# Engineering a nanobody against a DUF1934 protein

The target is a DUF1934 domain-containing protein from Weissella.

Target sequence: MESRLIKVQLKTTIQQADDIETFTFNETGTLIQKNGHLYLRFNESVPVETPVLIKLEPKNNIMHLNRQGQSQLKLVLNPKHFTKVHYQTPLGLLPLEVKTNNLEFSLASDVSTGEIKTRYQLYQNQQLVGNYTFHLIYQTR

Starting nanobody, numbered sequentially along the chain: QVQLQESGGGLVQAGGSLRLSCAASGNIFGILIMGWYRQAPGKEREFVAAISRDDRTAYADSVKGRFTISRDNAKNTVYLQMNSLKPEDTAVYYCASNLDLYWGQGTQVTVSS

Modelled complex:
Amino acid sequence: MESRLIKVQLKTTIQQADDIETFTFNETGTLIQKNGHLYLRFNESVPVETPVLIKLEPKNNIMHLNRQGQSQLKLVLNPKHFTKVHYQTPLGLLPLEVKTNNLEFSLASDVSTGEIKTRYQLYQNQQLVGNYTFHLIYQTR
Amino acid sequence: QVQLQESGGGLVQAGGSLRLSCAASGNIFGILIMGWYRQAPGKEREFVAAISRDDRTAYADSVKGRFTISRDNAKNTVYLQMNSLKPEDTAVYYCASNLDLYWGQGTQVTVSS
Repeated sequence: MESRLIKVQLKTTIQQADDIETFTFNETGTLIQKNGHLYLRFNESVPVETPVLIKLEPKNNIMHLNRQGQSQLKLVLNPKHFTKVHYQTPLGLLPLEVKTNNLEFSLASDVSTGEIKTRYQLYQNQQLVGNYTFHLIYQTR
Repeated sequence: QVQLQESGGGLVQAGGSLRLSCAASGNIFGILIMGWYRQAPGKEREFVAAISRDDRTAYADSVKGRFTISRDNAKNTVYLQMNSLKPEDTAVYYCASNLDLYWGQGTQVTVSS
């Protein structure tokens, strides 16, 4: 399958205790469809360029999120159960767990456009780190 | 809203010292790691030092023995004590936290020979 150029709109809201922060990205990237899975690649351009790879498994209702910044974060979002997360930092691997509260895909039949909505929580040693709301819209160019 | 604000940069002669501060505004109880990074003109941003919530630390090889990272939880502040400064340490220094999502605006450090 050939890669297709996409426009990506991403809004991430992070809530930690009483503080809420929203990050909005409007980026260009690529989409590949292979074996019923979708692969989205783009960079978060601010505040620091950060490559992002998203793999969607629509039939399994699973999303993989890989952010390759100064630290590497690999999440698996699966509403059925907690998942282990690898957070590679200069201090070494910091184990985290993810609770995926929901994960919704709204994809056109030819996957030329799509919408991903998920809410999840990160935990360290059974202590809540934060609540995350992730909303991504893409369309082929 | 969490905001990171660096301070303490400036001009210093080689061999001198500076102390950088990174104050976090807002509630930072969820912050896992605070770190310092630096970027010289025309170069990629590079890791300098990091401290975790349980006070574990790490340093880039180029600064070990000269720089010390510490944190004051009561003040929501992380410090970088920089001793024995070299011209090669000249850069904009940034603090960052939590999954590299929160970054300060940076503070300039210039080390003259």

All structures and outcomes here are computed predictions, untested by experiment.

## Trial 1

The nanobody mutations S52->R, R56->T, L101->N and Y102->R are predicted to diminish binding relative to the starting template. In the template, CDR3 residue L101 rests against target I14, F23 and R67, and Y102 against target E21 and F23. The variant cannot be placed reliably, so the cause is uncertain, although polar asparagine may suit that largely hydrophobic patch poorly.

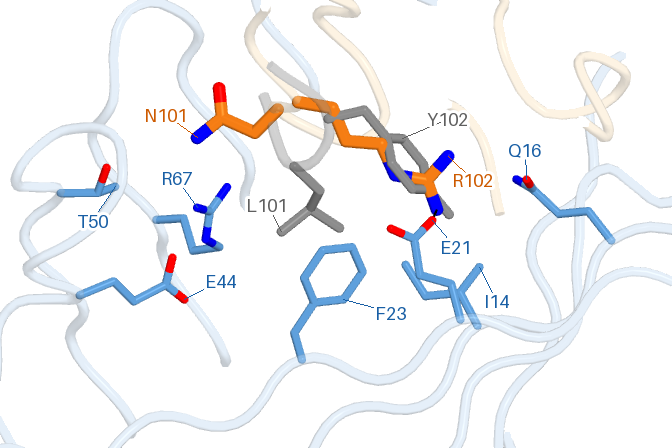
L101->N and Y102->R near target I14, E21, F23 and R67, with old side chains gray, new ones orange and target residues blue. Here and below, any dashes link polar atoms that lie close in one sampled model; the discussion ignores those that don't recur across predictions.

## Trial 2

With L32->Y, L99->P and D100->S, the nanobody is predicted to bind far worse. No dependable complex emerges. The backbone of L99 normally hydrogen-bonds to target R67 and Y87, and proline, being rigid and lacking an amide hydrogen, may disrupt this arrangement.

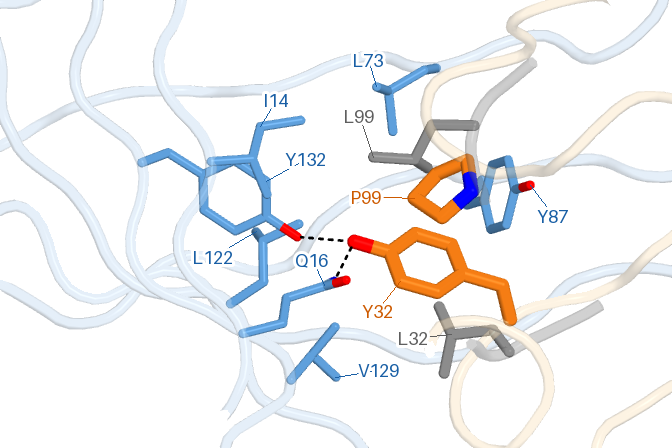
L32->Y and L99->P near target L73, Y87, V129 and Y132.

## Trial 3

The combination R56->L, L99->F and D100->E is computed to be favorable and becomes the template. F99 keeps the backbone bonds and the contacts with target L73 and Y87, while exchanging target Y132 for L96 and L122. Its ring plausibly fills this hydrophobic pocket better. The longer E100 hydrogen-bonds to both the backbone and side chain of target S71, whereas L56 only grazes target L91. Nanobody A50 also gains contact with L91, and Y102 a bond to target Q16. No single mutation can take the credit.

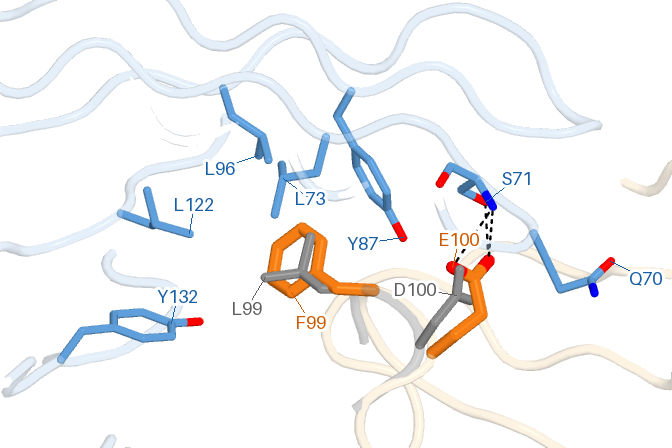
L99->F and D100->E beside target S71, L73, Y87, L96 and L122.

## Trial 4

Together, N27->T, L32->F, I33->T and L56->M are predicted to be harmful. T27 adds hydrogen bonds to target Q16 and D19, but F32 loses target Q124, and the smaller T33 loses target Y87 and T89. Nanobody F99 also gives up its backbone bond to Y87. These losses appear to outweigh the new bonds.

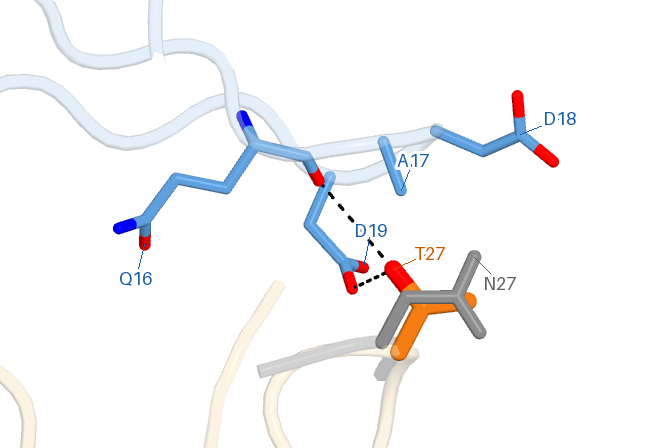
N27->T beside target Q16, A17 and D19.

## Trial 5

Introducing I28->T, F99->L and L101->P is predicted to diminish binding greatly. Residue 99 leaves its pocket and backbone bonds to lie against target T89 and P90, and P101 loses target R67. Since L99 occupies the pocket in the starting design, distortion of CDR3 by proline is a reasonable suspicion.

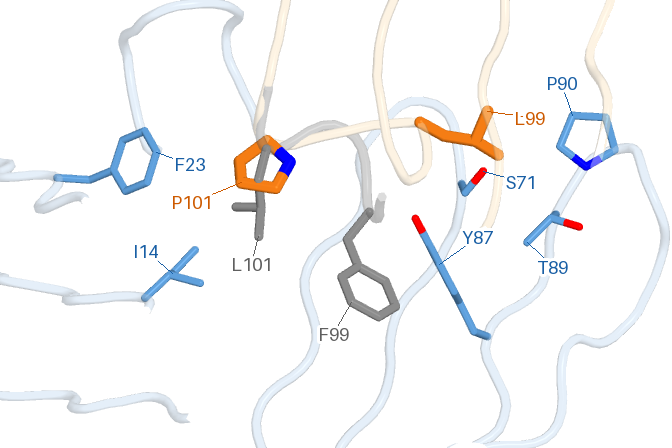
F99->L and L101->P near target F23, Y87, T89 and P90, with the old binder laid onto the new pose.

## Trial 6

A50->P alone is computed to be strongly unfavorable. Proline keeps contact with target L91 and adds P90, but nanobody A58 loses both. The rigid ring may disturb the strand leading into CDR2.

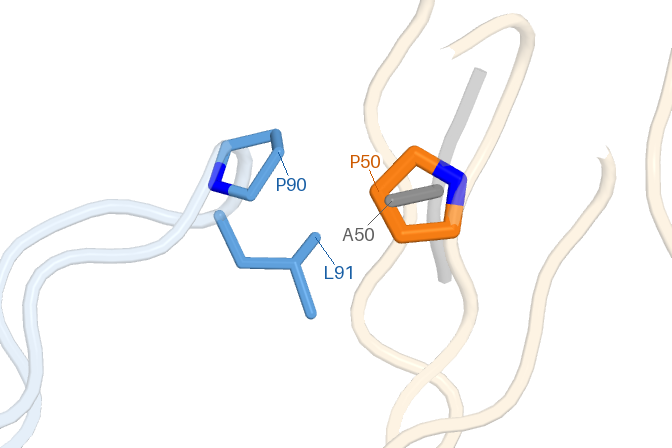
A50->P beside target P90 and L91.

## Trial 7

The set L32->I, A50->G, L56->N and T57->S is predicted to be harmless but no improvement, so the template stays. I32 trades target Q124 for Y87 and L96, while G50, lacking a side chain, nearly loses target L91. The gains and losses may cancel.

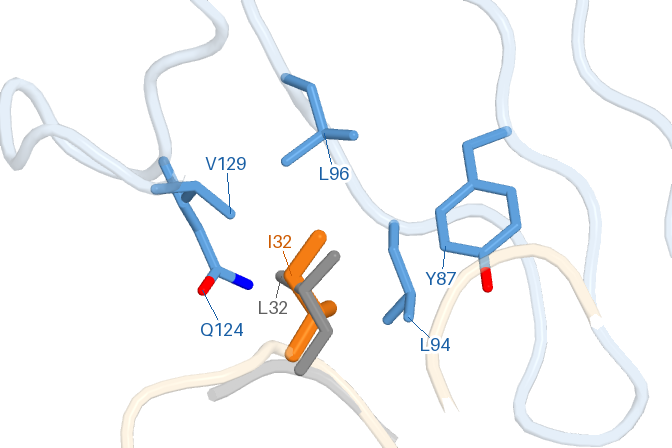
L32->I among target Y87, L96, Q124 and V129.

## Trial 8

L101->T is computed to be neutral and is not kept. Threonine retains contact with target F23 but loses R67, suggesting that a smaller side chain suffices here.

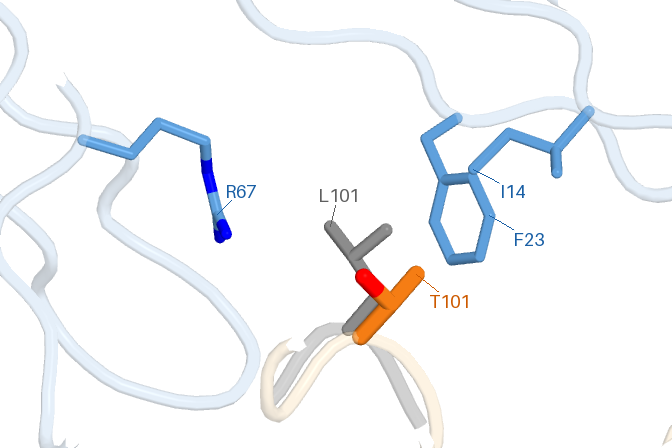
L101->T near target I14, F23 and R67.

## Trial 9

In CDR1, I28->T, F29->S, L32->I and M34->I are predicted to boost binding, and all enter the template. Where F29 has no stable contact, the hydroxyl of S29 can hydrogen-bond to target Q16. I32 reaches target Y87 and L96, this time retaining Q124. T28 and I34 make no lasting contact with the target, though they may shape the loop. The individual contributions remain unresolved.

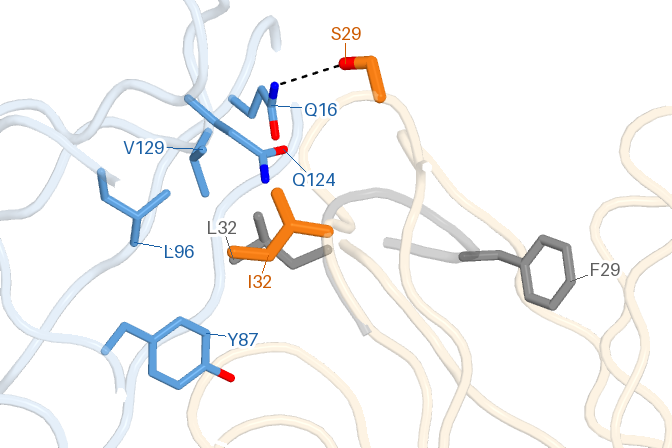
F29->S and L32->I near target Q16, Y87, L96 and Q124.

## Trial 10

On its own, Y102->R is predicted to be helpful and joins the template. Tyrosine lies against target E21 and F23, whereas arginine forms a salt bridge with E21, and this charge pairing probably explains the gain. Nanobody N98 also comes into contact with target Y87. In trial 1, the accompanying mutations or the different template may have masked the benefit.

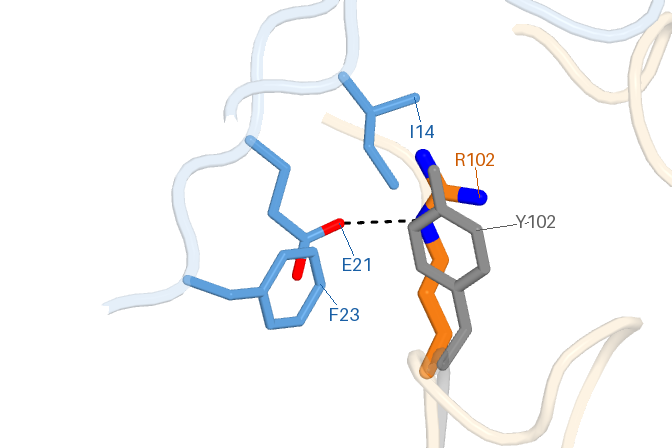
Y102->R beside target I14, E21 and F23.

## Trial 11

The N98->V variant is predicted to bind much worse. Valine touches target I14 instead of Y87. Elsewhere, nanobody S29 and R53 lose their hydrogen bonds to target Q16 and Q127, respectively, and I32 loses target Y87. Such scattered losses suggest that asparagine helps organize the binding loops.

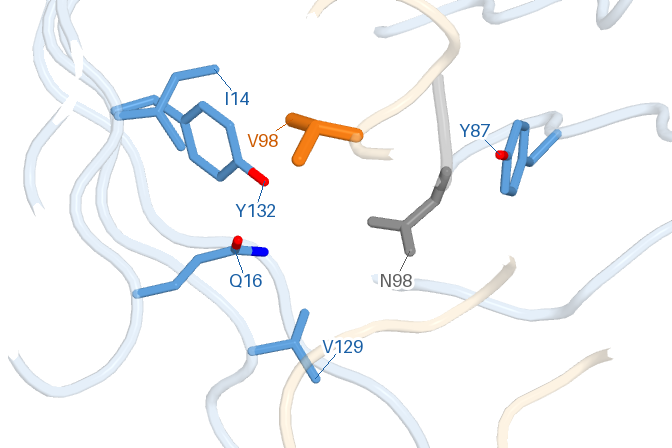
N98->V near target I14, Q16 and Y87.

## Trial 12

Combining I33->V, S52->W and T57->F is computed to be highly unfavorable. In the template, I33 nestles among target Y87, T89, L91 and L94, while S52 and T57 merely brush L91. The variant's binding position is uncertain, so lost packing and crowding by the aromatic rings are only possible explanations.

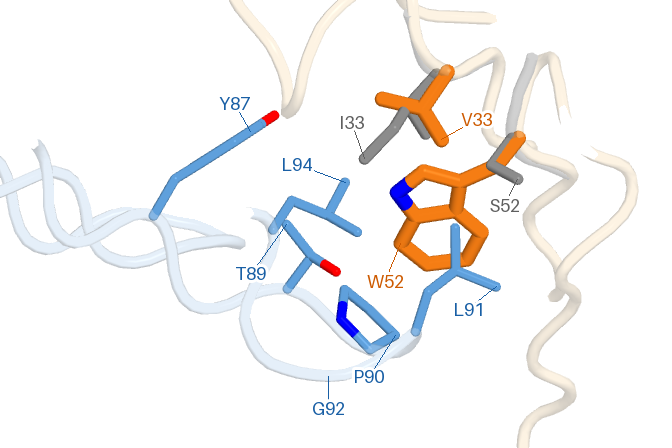
I33->V and S52->W near target Y87, T89, L91 and L94, with the variant laid onto the template's pose.

## Trial 13

Binding is predicted to diminish with N27->D, I32->V, R53->P and L56->T. The shorter V32 no longer reaches target Y87 or L96, and P53 cannot supply arginine's hydrogen bond to target Q127. D27 keeps its backbone bond to target D19, but the two acids may repel each other.

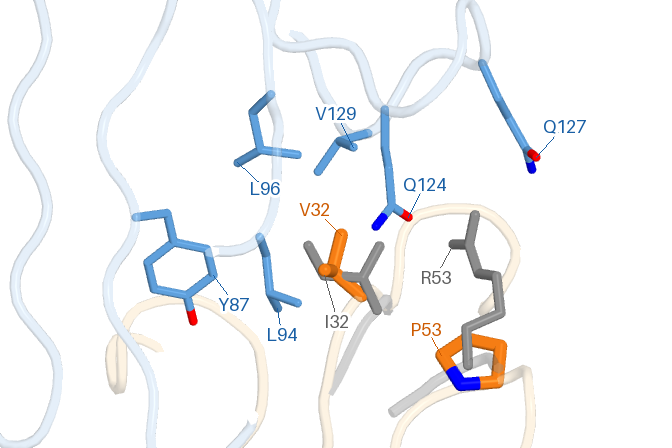
I32->V and R53->P near target Y87, L96, Q124 and Q127.

## Trial 14

N98->F is predicted to be very harmful. The ring keeps target Y87 and adds L96 and L122, yet nanobody S29, I32 and R53 lose the same contacts as in trial 11. Two hydrophobic replacements of different size thus fare alike, which supports a structural role for asparagine.

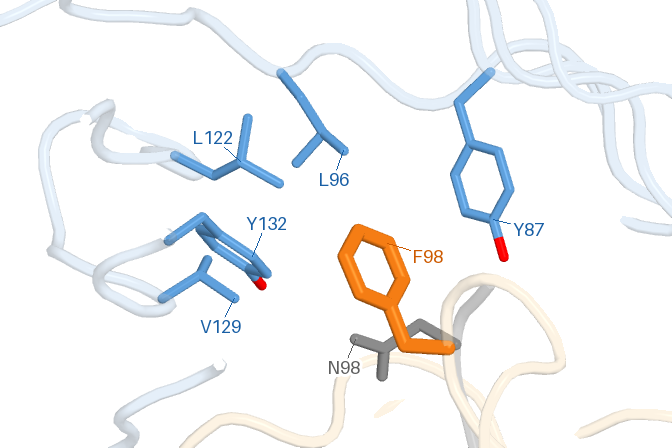
N98->F among target Y87, L96 and L122.

## Trial 15

A nanobody carrying G30->T, L56->W and E100->Y is predicted to bind far worse. It has no convincing placement on the target. Tyrosine may fail to reproduce the bonds from E100 to target S71, although added bulk at the peripheral positions 30 and 56 could also matter.

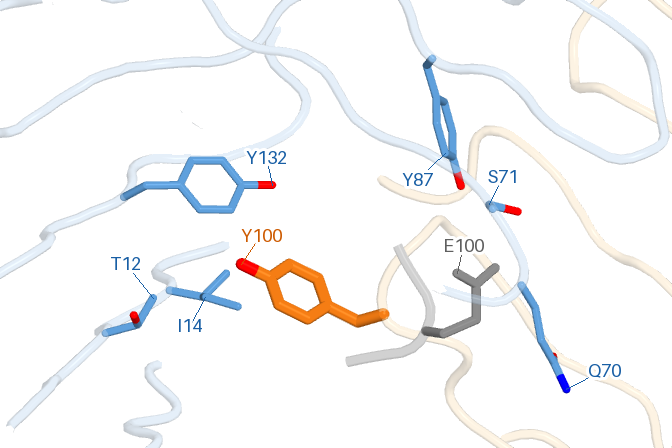
E100->Y near target Q70, S71 and Y87.

## Trial 16

L56->A is predicted to leave binding about the same, and the template is unchanged. Both side chains only skim target L91, and although nanobody I33 loses target L94, position 56 appears to contribute little.

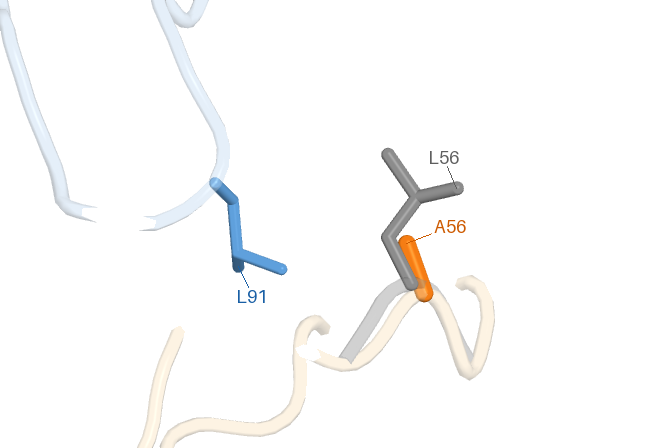
L56->A beside target L91.

## The resulting design

The best design is the template from trial 10: QVQLQESGGGLVQAGGSLRLSCAASGNTSGIIIIGWYRQAPGKEREFVAAISRDDLTAYADSVKGRFTISRDNAKNTVYLQMNSLKPEDTAVYYCASNFELRWGQGTQVTVSS

It carries I28->T, F29->S, L32->I, M34->I, R56->L, L99->F, D100->E and Y102->R. It is predicted to bind far better than the starting nanobody, with a confidently modelled interface.

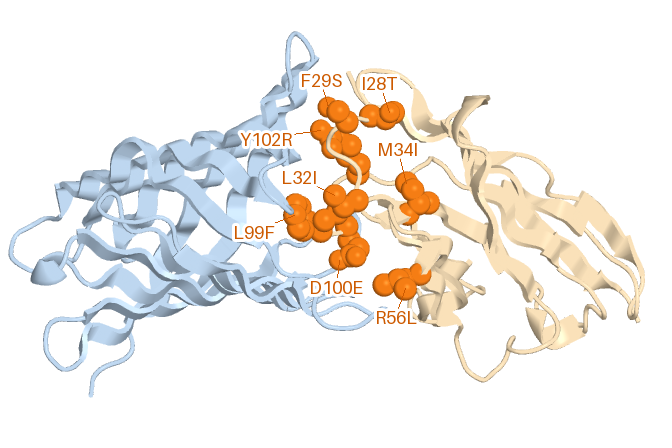
The final complex, with the target pale blue, the nanobody pale orange and side chains that differ from the start as orange spheres.

## What the target wants from a binder

The predictions favor a hydrophobic center built around target Y87. Nanobody F99 sits among target L73, Y87, L96 and L122 while its backbone bonds to R67 and Y87. Isoleucines at nanobody positions 32 and 33 extend this packing, and alanines at 50 and 58 meet the target loop bearing P90 and L91. Framework residues take part too, including F47 against target P90 and W103 against target P47, V48 and Q70.

Around this center, the predictions favor matched polar groups. Arginine at nanobody position 102, opposite target E21, is the only gain isolated by a single mutation. Glutamate at 100 and serine at 29, facing target S71 and Q16, belong to favorable combinations. Nanobody position 56 tolerates alanine, and 101 tolerates threonine.

The clearest changes to avoid are hydrophobic replacements for N98 and proline at 50, which add local contacts while costing others. On the weaker evidence of combined mutations, the predictions also disfavor prolines in CDR3, smaller side chains at 32 and 33, and bulky aromatics at 52, 56, 57 and 100.